The target is a cupin domain-containing protein from Actinomycetes, possibly a single domain of it: MSDLEPDLESATIITPGLNDLIEANPIKADAYYAKRVFVGSKGRVTHIAFDADIELKEHATPSPIMVQVPSGCIDFLVRGTPHRLGAGGILYLPADVPHAVHSVEPSHVIVTFLPLEI

The starting binder is a nanobody, numbered sequentially along its chain: QVQLQESGGGLVQPGGSLRLSCAASGSILPIDIMGWYRQAPGKQRELVAAISYLRSTKYADSVKGRFTISRDNAKNTVYLQMNSLKPEDTAVYYCTAETLVTDSKYWGQGTQVTVSS

Co-folded model of the target and the binder:
Amino acid sequence: MSDLEPDLESATIITPGLNDLIEANPIKADAYYAKRVFVGSKGRVTHIAFDADIELKEHATPSPIMVQVPSGCIDFLVRGTPHRLGAGGILYLPADVPHAVHSVEPSHVIVTFLPLEI
Amino acid sequence: QVQLQESGGGLVQPGGSLRLSCAASGSILPIDIMGWYRQAPGKQRELVAAISYLRSTKYADSVKGRFTISRDNAKNTVYLQMNSLKPEDTAVYYCTAETLVTDSKYWGQGTQVTVSS
Repeated sequence: MSDLEPDLESATIITPGLNDLIEANPIKADAYYAKRVFVGSKGRVTHIAFDADIELKEHATPSPIMVQVPSGCIDFLVRGTPHRLGAGGILYLPADVPHAVHSVEPSHVIVTFLPLEI
Repeated sequence: QVQLQESGGGLVQPGGSLRLSCAASGSILPIDIMGWYRQAPGKQRELVAAISYLRSTKYADSVKGRFTISRDNAKNTVYLQMNSLKPEDTAVYYCTAETLVTDSKYWGQGTQVTVSS
């Protein structure tokens, strides 16, 4: 699982910029949509495009995650407590912690799935 | 926990057709990608076709023009229409489902497709 595709020793551009990210996965009305944008041996990156006022239902992942908000604003909910992330916001969540997302406005979100420590 | 059930495999003569189906159950989240892989005896498992929730598709070069993937989002079911079958299409075909927000990929138990006189 973790060793299927080792990284190269050189740079890989996942997205050149915000406009390229938006163009690749535009916001769709009354929905969210996820696209995988990077697969490497040490992690995966998923882009989620949310329209305003969309709920991503509570779930957990076996990997720790880093959540970044290049554009928009979301509430990242952990055990009912909202953590608001505006444009430029970054949040880290350990593995197996249940969480949900509510988009306050149309938003582009990047989720990086990190390897387990140890 | 997503569970996948394949159906539609079997024995068919060269030039014939089969339609595979795979229903997903147990998913709380929308299934972002559904697809089919195959593995022939002594060979590595390979992607055959994949389809996104928005119905964007990808095919292995060896099946383009002969196979068509489709999905019914309401039923969480993916289909593979296989036309102009060749002996080299003989393999166990595995259904897959991915939920990208959880970084999860699920596999069916497989269905045998045999193309032989």

All structures and binding effects described here are computed predictions, not laboratory measurements.

The first step is T102S, in CDR3, where the binder's Thr102 rests against the target's His59. The variant scores level with the starting design, which remains the current lead. Serine only grazes target residues 59 to 62 and Phe113, so threonine's methyl group seems to add little.

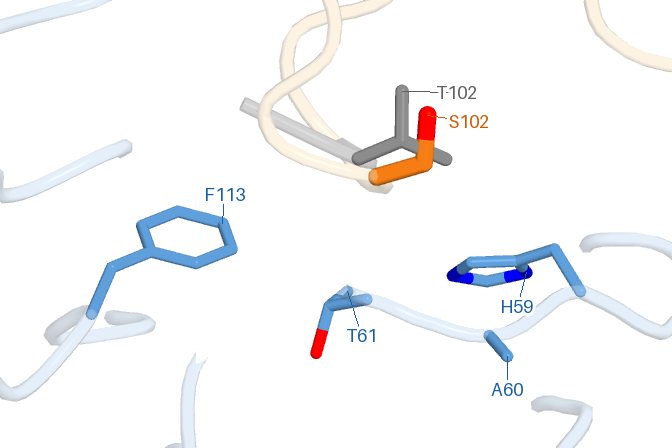
T102S near target His59, Ala60, Thr61 and Phe113, with the old side chain gray, the new one orange and target residues blue. Only one of the repeated predictions is pictured each time, with dashes for its possible hydrogen bonds; only those that persist from model to model count as bonds in the text.

Next comes P30V/V101Y/T102L. The binder's Pro30, in CDR1, touches target Tyr32, its Val101 meets Ile48 and Leu56, and its Thr102 meets His59. This combination scores far below the current lead. The model cannot place the binder reliably, leaving no contacts to interpret. Tyrosine may be too bulky for valine's niche, but no single substitution can be blamed.

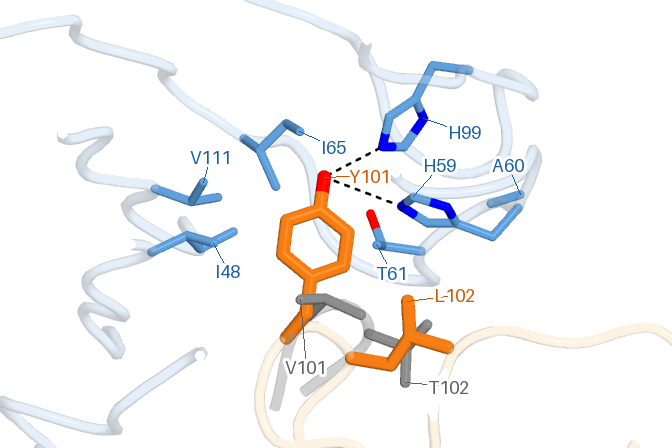
V101Y and T102L, with target residues including Ile48, His59 and Thr61.

T102K puts a long, positive side chain where the binder's threonine touches target His59. It scores on a par with the current lead. Lysine keeps that contact, suggesting that the position has room for different lengths and charges.

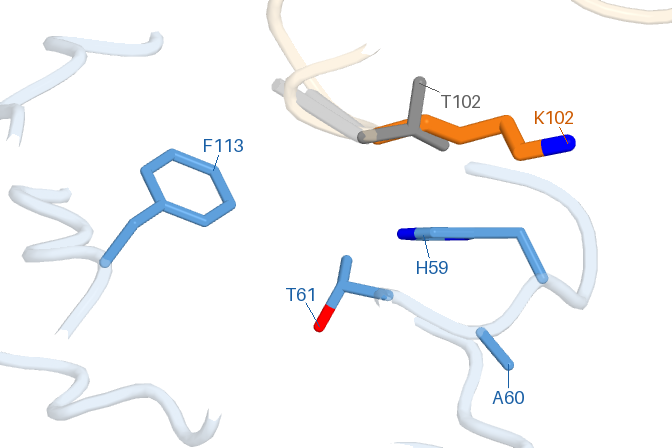
T102K beside target His59, Ala60, Thr61 and Phe113.

I28S replaces a CDR1 isoleucine that has no lasting contact with the target. The design scores about the same as the current lead. Serine just brushes target Lys57, and the lost hydrophobic bulk was probably doing little for the interface.

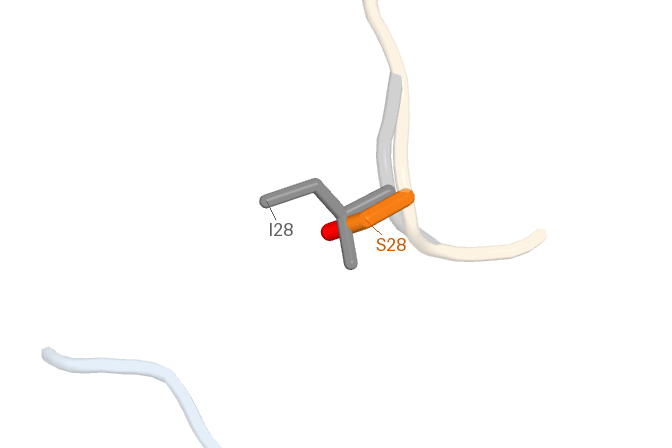
I28S, with no target residue near enough to be drawn.

Y53F/E98L/L100S alters the binder's Tyr53, in CDR2 against target Tyr33, and two CDR3 residues: Glu98, which forms a salt bridge with target Arg36, and Leu100, which lies across the strand at Ala34, Lys35 and Arg36. The result scores far below the current lead. No dependable pose emerges. Losing a charge pair and a hydrophobic contact around the same arginine could explain this, though the effects cannot be separated.

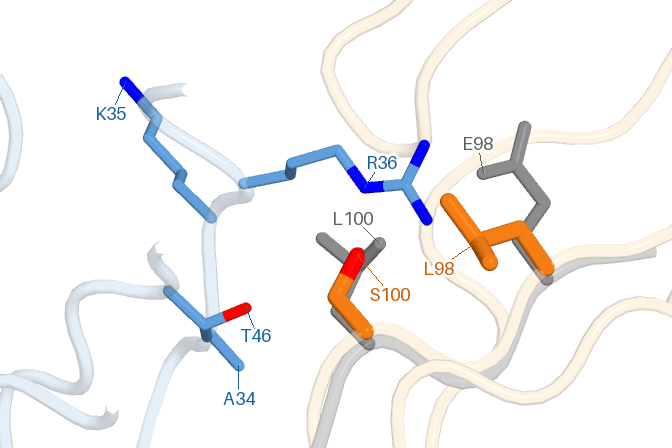
L100S and E98L, with target Ala34, Lys35, Arg36 and Thr46.

V101M lengthens the binder side chain that sits against target Ile48 and Leu56. It scores below the current lead. Methionine keeps both neighbors and also reaches target Ala34, so the contacts alone do not explain the drop. This greasy patch may suit a compact side chain better than a long, flexible one.

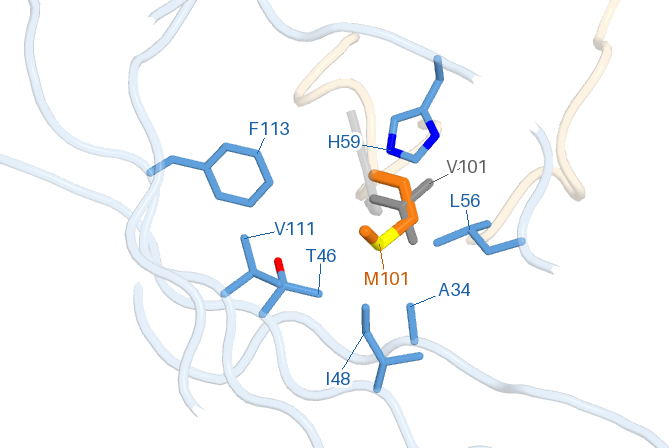
V101M among target residues including Ala34, Ile48 and Leu56.

In CDR3, D103Y replaces an aspartate that lies against target Arg44 and Phe113 and makes a salt bridge with that arginine. The variant scores far below the current lead, and its placement on the target becomes uncertain. Tyrosine is large and uncharged, so the likely costs are crowding and the loss of Arg44's negative partner.

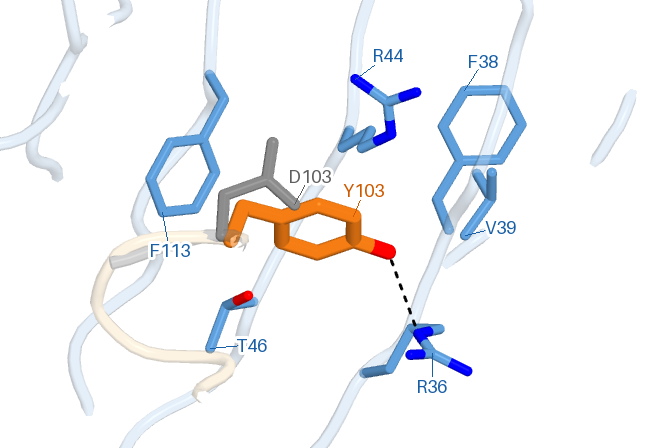
D103Y, with target residues including Arg36, Arg44 and Phe113.

L29I/T102H/D103W changes the binder's Leu29 in CDR1 and Thr102, both touching target His59, along with Asp103, the partner of target Arg44. Together they score far below the current lead. Again the model finds no trustworthy pose. An aromatic ring at 103 was costly alone, making tryptophan a suspect, but the other substitutions may contribute.

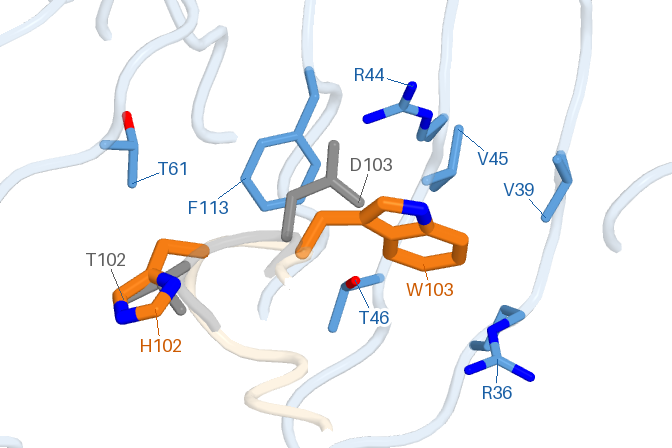
D103W and T102H, with target residues including Arg36, Arg44, Thr61 and Phe113.

L54V/L100I/D103E makes chemically conservative swaps. The binder's Leu54, in CDR2, touches target Lys28 and Tyr33, its Leu100 covers Ala34 to Arg36, and its Asp103 pairs with Arg44. This design scores below the current lead. Valine keeps the same neighbors, while isoleucine trades target Lys35 for Thr46. Glutamate stays against target Phe113 and hydrogen-bonds to Ser63, but loses the salt bridge. The binder's Lys58 also picks up target Met1. The lost bridge is a plausible cause, though not an isolated one, and it shows that keeping a charge need not keep its interaction.

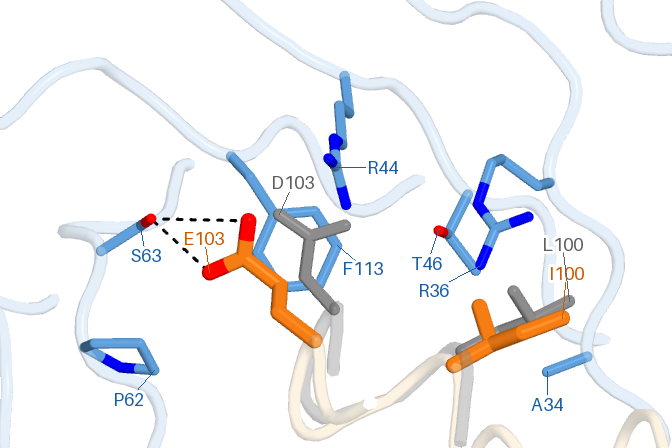
L100I and D103E, with target residues including Arg36, Arg44, Thr46 and Ser63.

S52T adds a methyl group to a CDR2 serine with no steady target contact. It scores even with the current lead. Threonine only skims target Tyr33, apparently too lightly to matter.

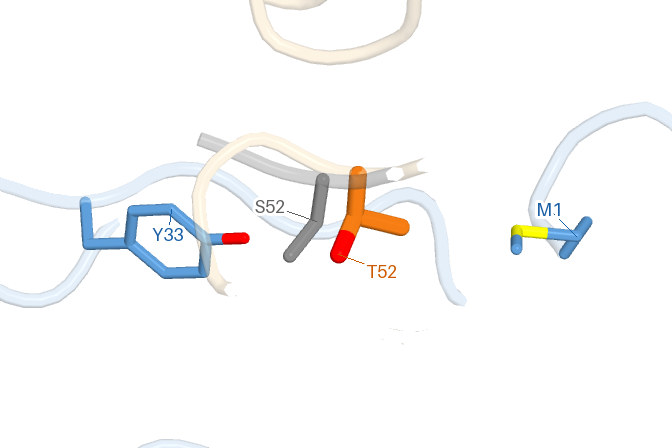
S52T near target Met1 and Tyr33.

P30K replaces the CDR1 proline resting on target Tyr32. The variant scores above the current lead and takes its place. Lysine still lies against Tyr32 and now also hydrogen-bonds to its backbone. Proline has no hydrogen-bond donor, so the gain probably comes from adding a polar link while keeping the packing.

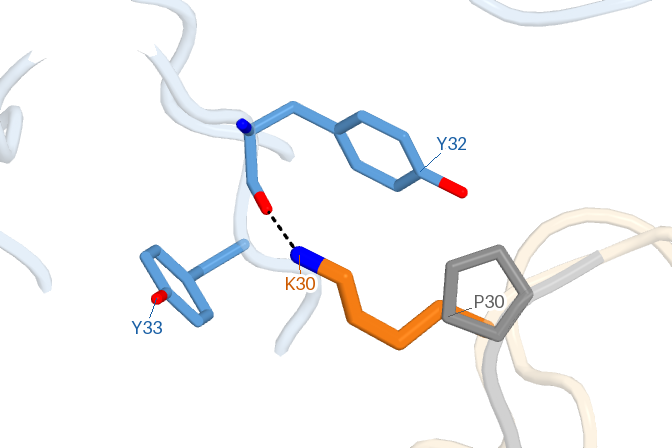
P30K beside target Tyr32 and Tyr33.

K58E reverses the charge of a CDR2 lysine that touches target Met1 in the current lead, which now carries Lys30. The two designs score alike, so the substitution is not kept. Glutamate makes no persistent contact, suggesting that this touch on the target's N-terminus is worth little.

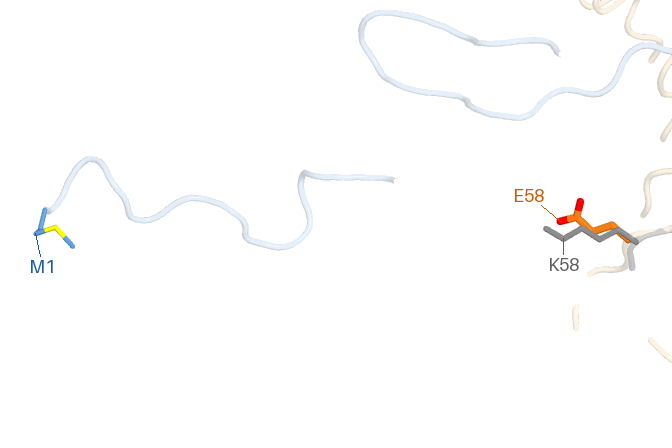
K58E near target Met1.

K105R swaps one positive residue for another in CDR3, where the binder's lysine forms a salt bridge with target Asp3. It scores much like the current lead. Arginine gives up the bridge and sits near the like-charged target Arg36, while the binder's Thr102 gains contact with target Thr61. Either these effects offset each other or none matters much.

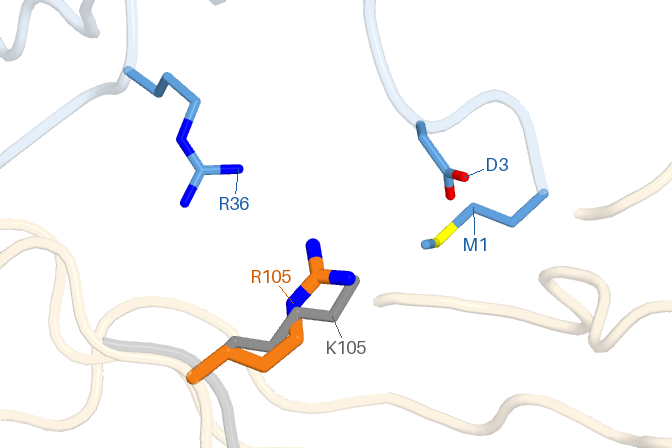
K105R, with target Met1, Asp3 and Arg36.

Y53S removes the binder's aromatic ring from against target Tyr33. The design scores neither above nor below the current lead. Serine hardly reaches Tyr33, but the binder's Leu29 gains target Lys57 and its Thr102 gains Thr61. The ring appears dispensable, perhaps because small adjustments elsewhere compensate.

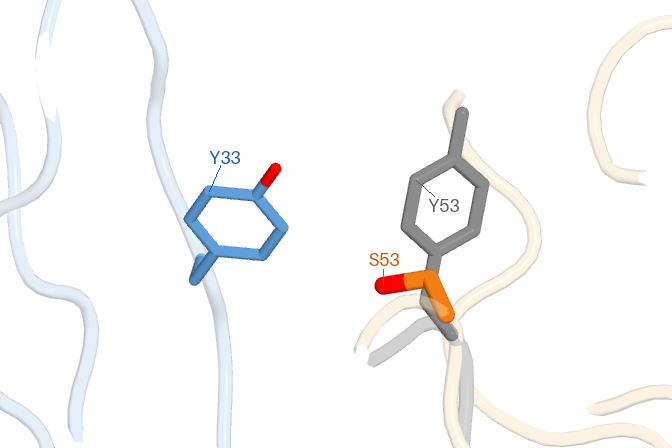
Y53S next to target Tyr33.

K58E/T99I/T102S changes the binder's Lys58, which touches target Met1, its Thr99, a CDR3 residue without steady contact, and its Thr102, beside target His59. The combination scores above the current lead, and all three substitutions are carried forward. Neither Glu58 nor Ile99 holds a contact, Ser102 only grazes the target, and the binder's Leu29 now also meets target Lys57. These contacts do not clearly explain the gain. K58E and T102S were each neutral earlier, so Ile99 might help shape the loop, but it is never tested alone.

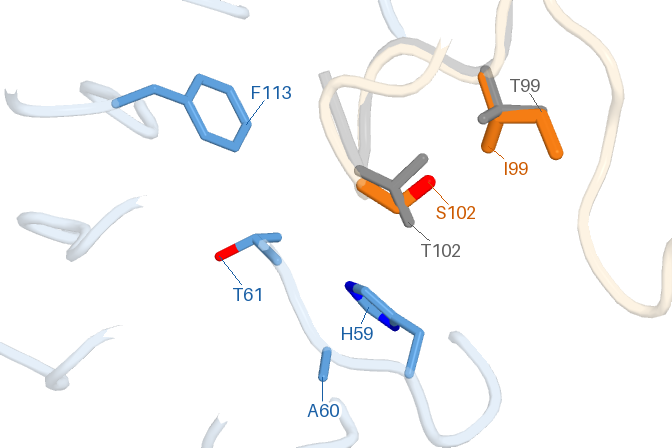
T102S and T99I, with target His59, Ala60, Thr61 and Phe113.

L29K introduces a charge where the binder's leucine nestles against target Lys57 and His59. It scores far below the current lead. The new lysine sits close to Lys57 without leucine's packing, so repulsion and lost hydrophobic contact probably both count against it.

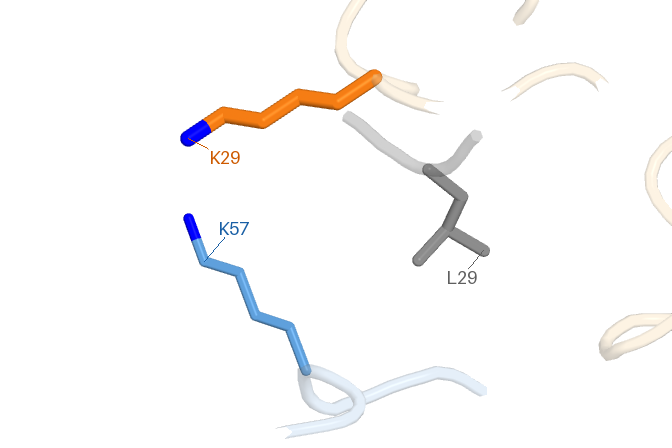
L29K near target Lys57, with the old binder superposed on the new pose.

L100T puts a smaller, polar residue where the binder's leucine spans target Ala34, Lys35 and Arg36. This variant scores far below the current lead. Threonine keeps Ala34 and Arg36 but exchanges Lys35 for Thr46, as isoleucine did. Both branch close to the backbone, and the strand seems to favor leucine's shape as well as its hydrophobicity, which would also fit the poor showing of the design containing serine here.

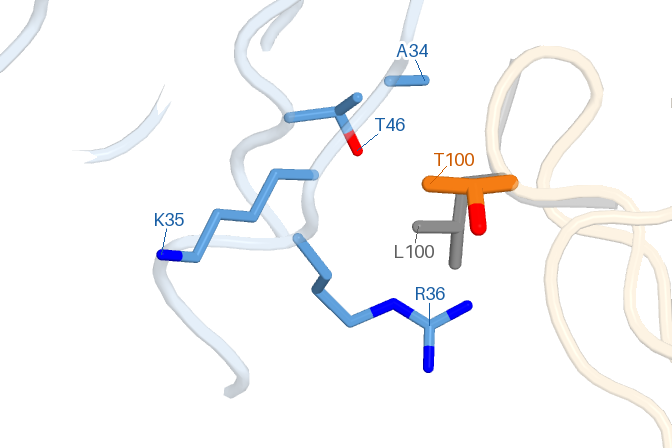
L100T against target Ala34, Lys35, Arg36 and Thr46.

The best design overall carries P30K/K58E/T99I/T102S and scores far above the start, with a confidently predicted interface. Its sequence is: QVQLQESGGGLVQPGGSLRLSCAASGSILKIDIMGWYRQAPGKQRELVAAISYLRSTEYADSVKGRFTISRDNAKNTVYLQMNSLKPEDTAVYYCTAEILVSDSKYWGQGTQVTVSS

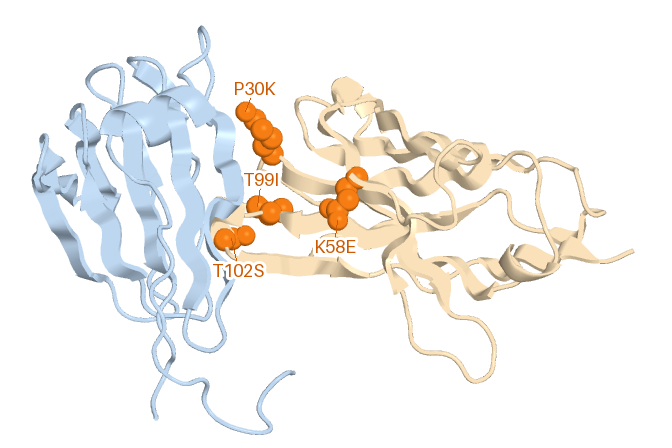
The final complex, with the target pale blue, the binder pale orange and side chains that differ from the start as orange spheres.

Against this target, the predictions favor a CDR3 with leucine at 100 across the Ala34 to Arg36 strand, a compact valine at 101 against Ile48 and Leu56, and aspartate at 103, which in the final model forms salt bridges with both Arg36 and Arg44. In CDR1 they favor leucine at 29 against target Lys57 and His59, and lysine at 30, which can both lie along Tyr32 and hydrogen-bond to its backbone. The binder's Leu54 adds contact with target Lys28 and Tyr33, though its own worth is untested. Glu58, Ile99 and Ser102 in the binder are favored only as a set.

Binder positions 28, 52, 53, 58, 102 and 105 tolerate the single substitutions tried. The changes to avoid, according to the predictions, are a positive charge at 29, a small polar residue at 100, a longer side chain at 101, and an aromatic ring at 103, or probably anything else there that gives up the salt bridge to target Arg44.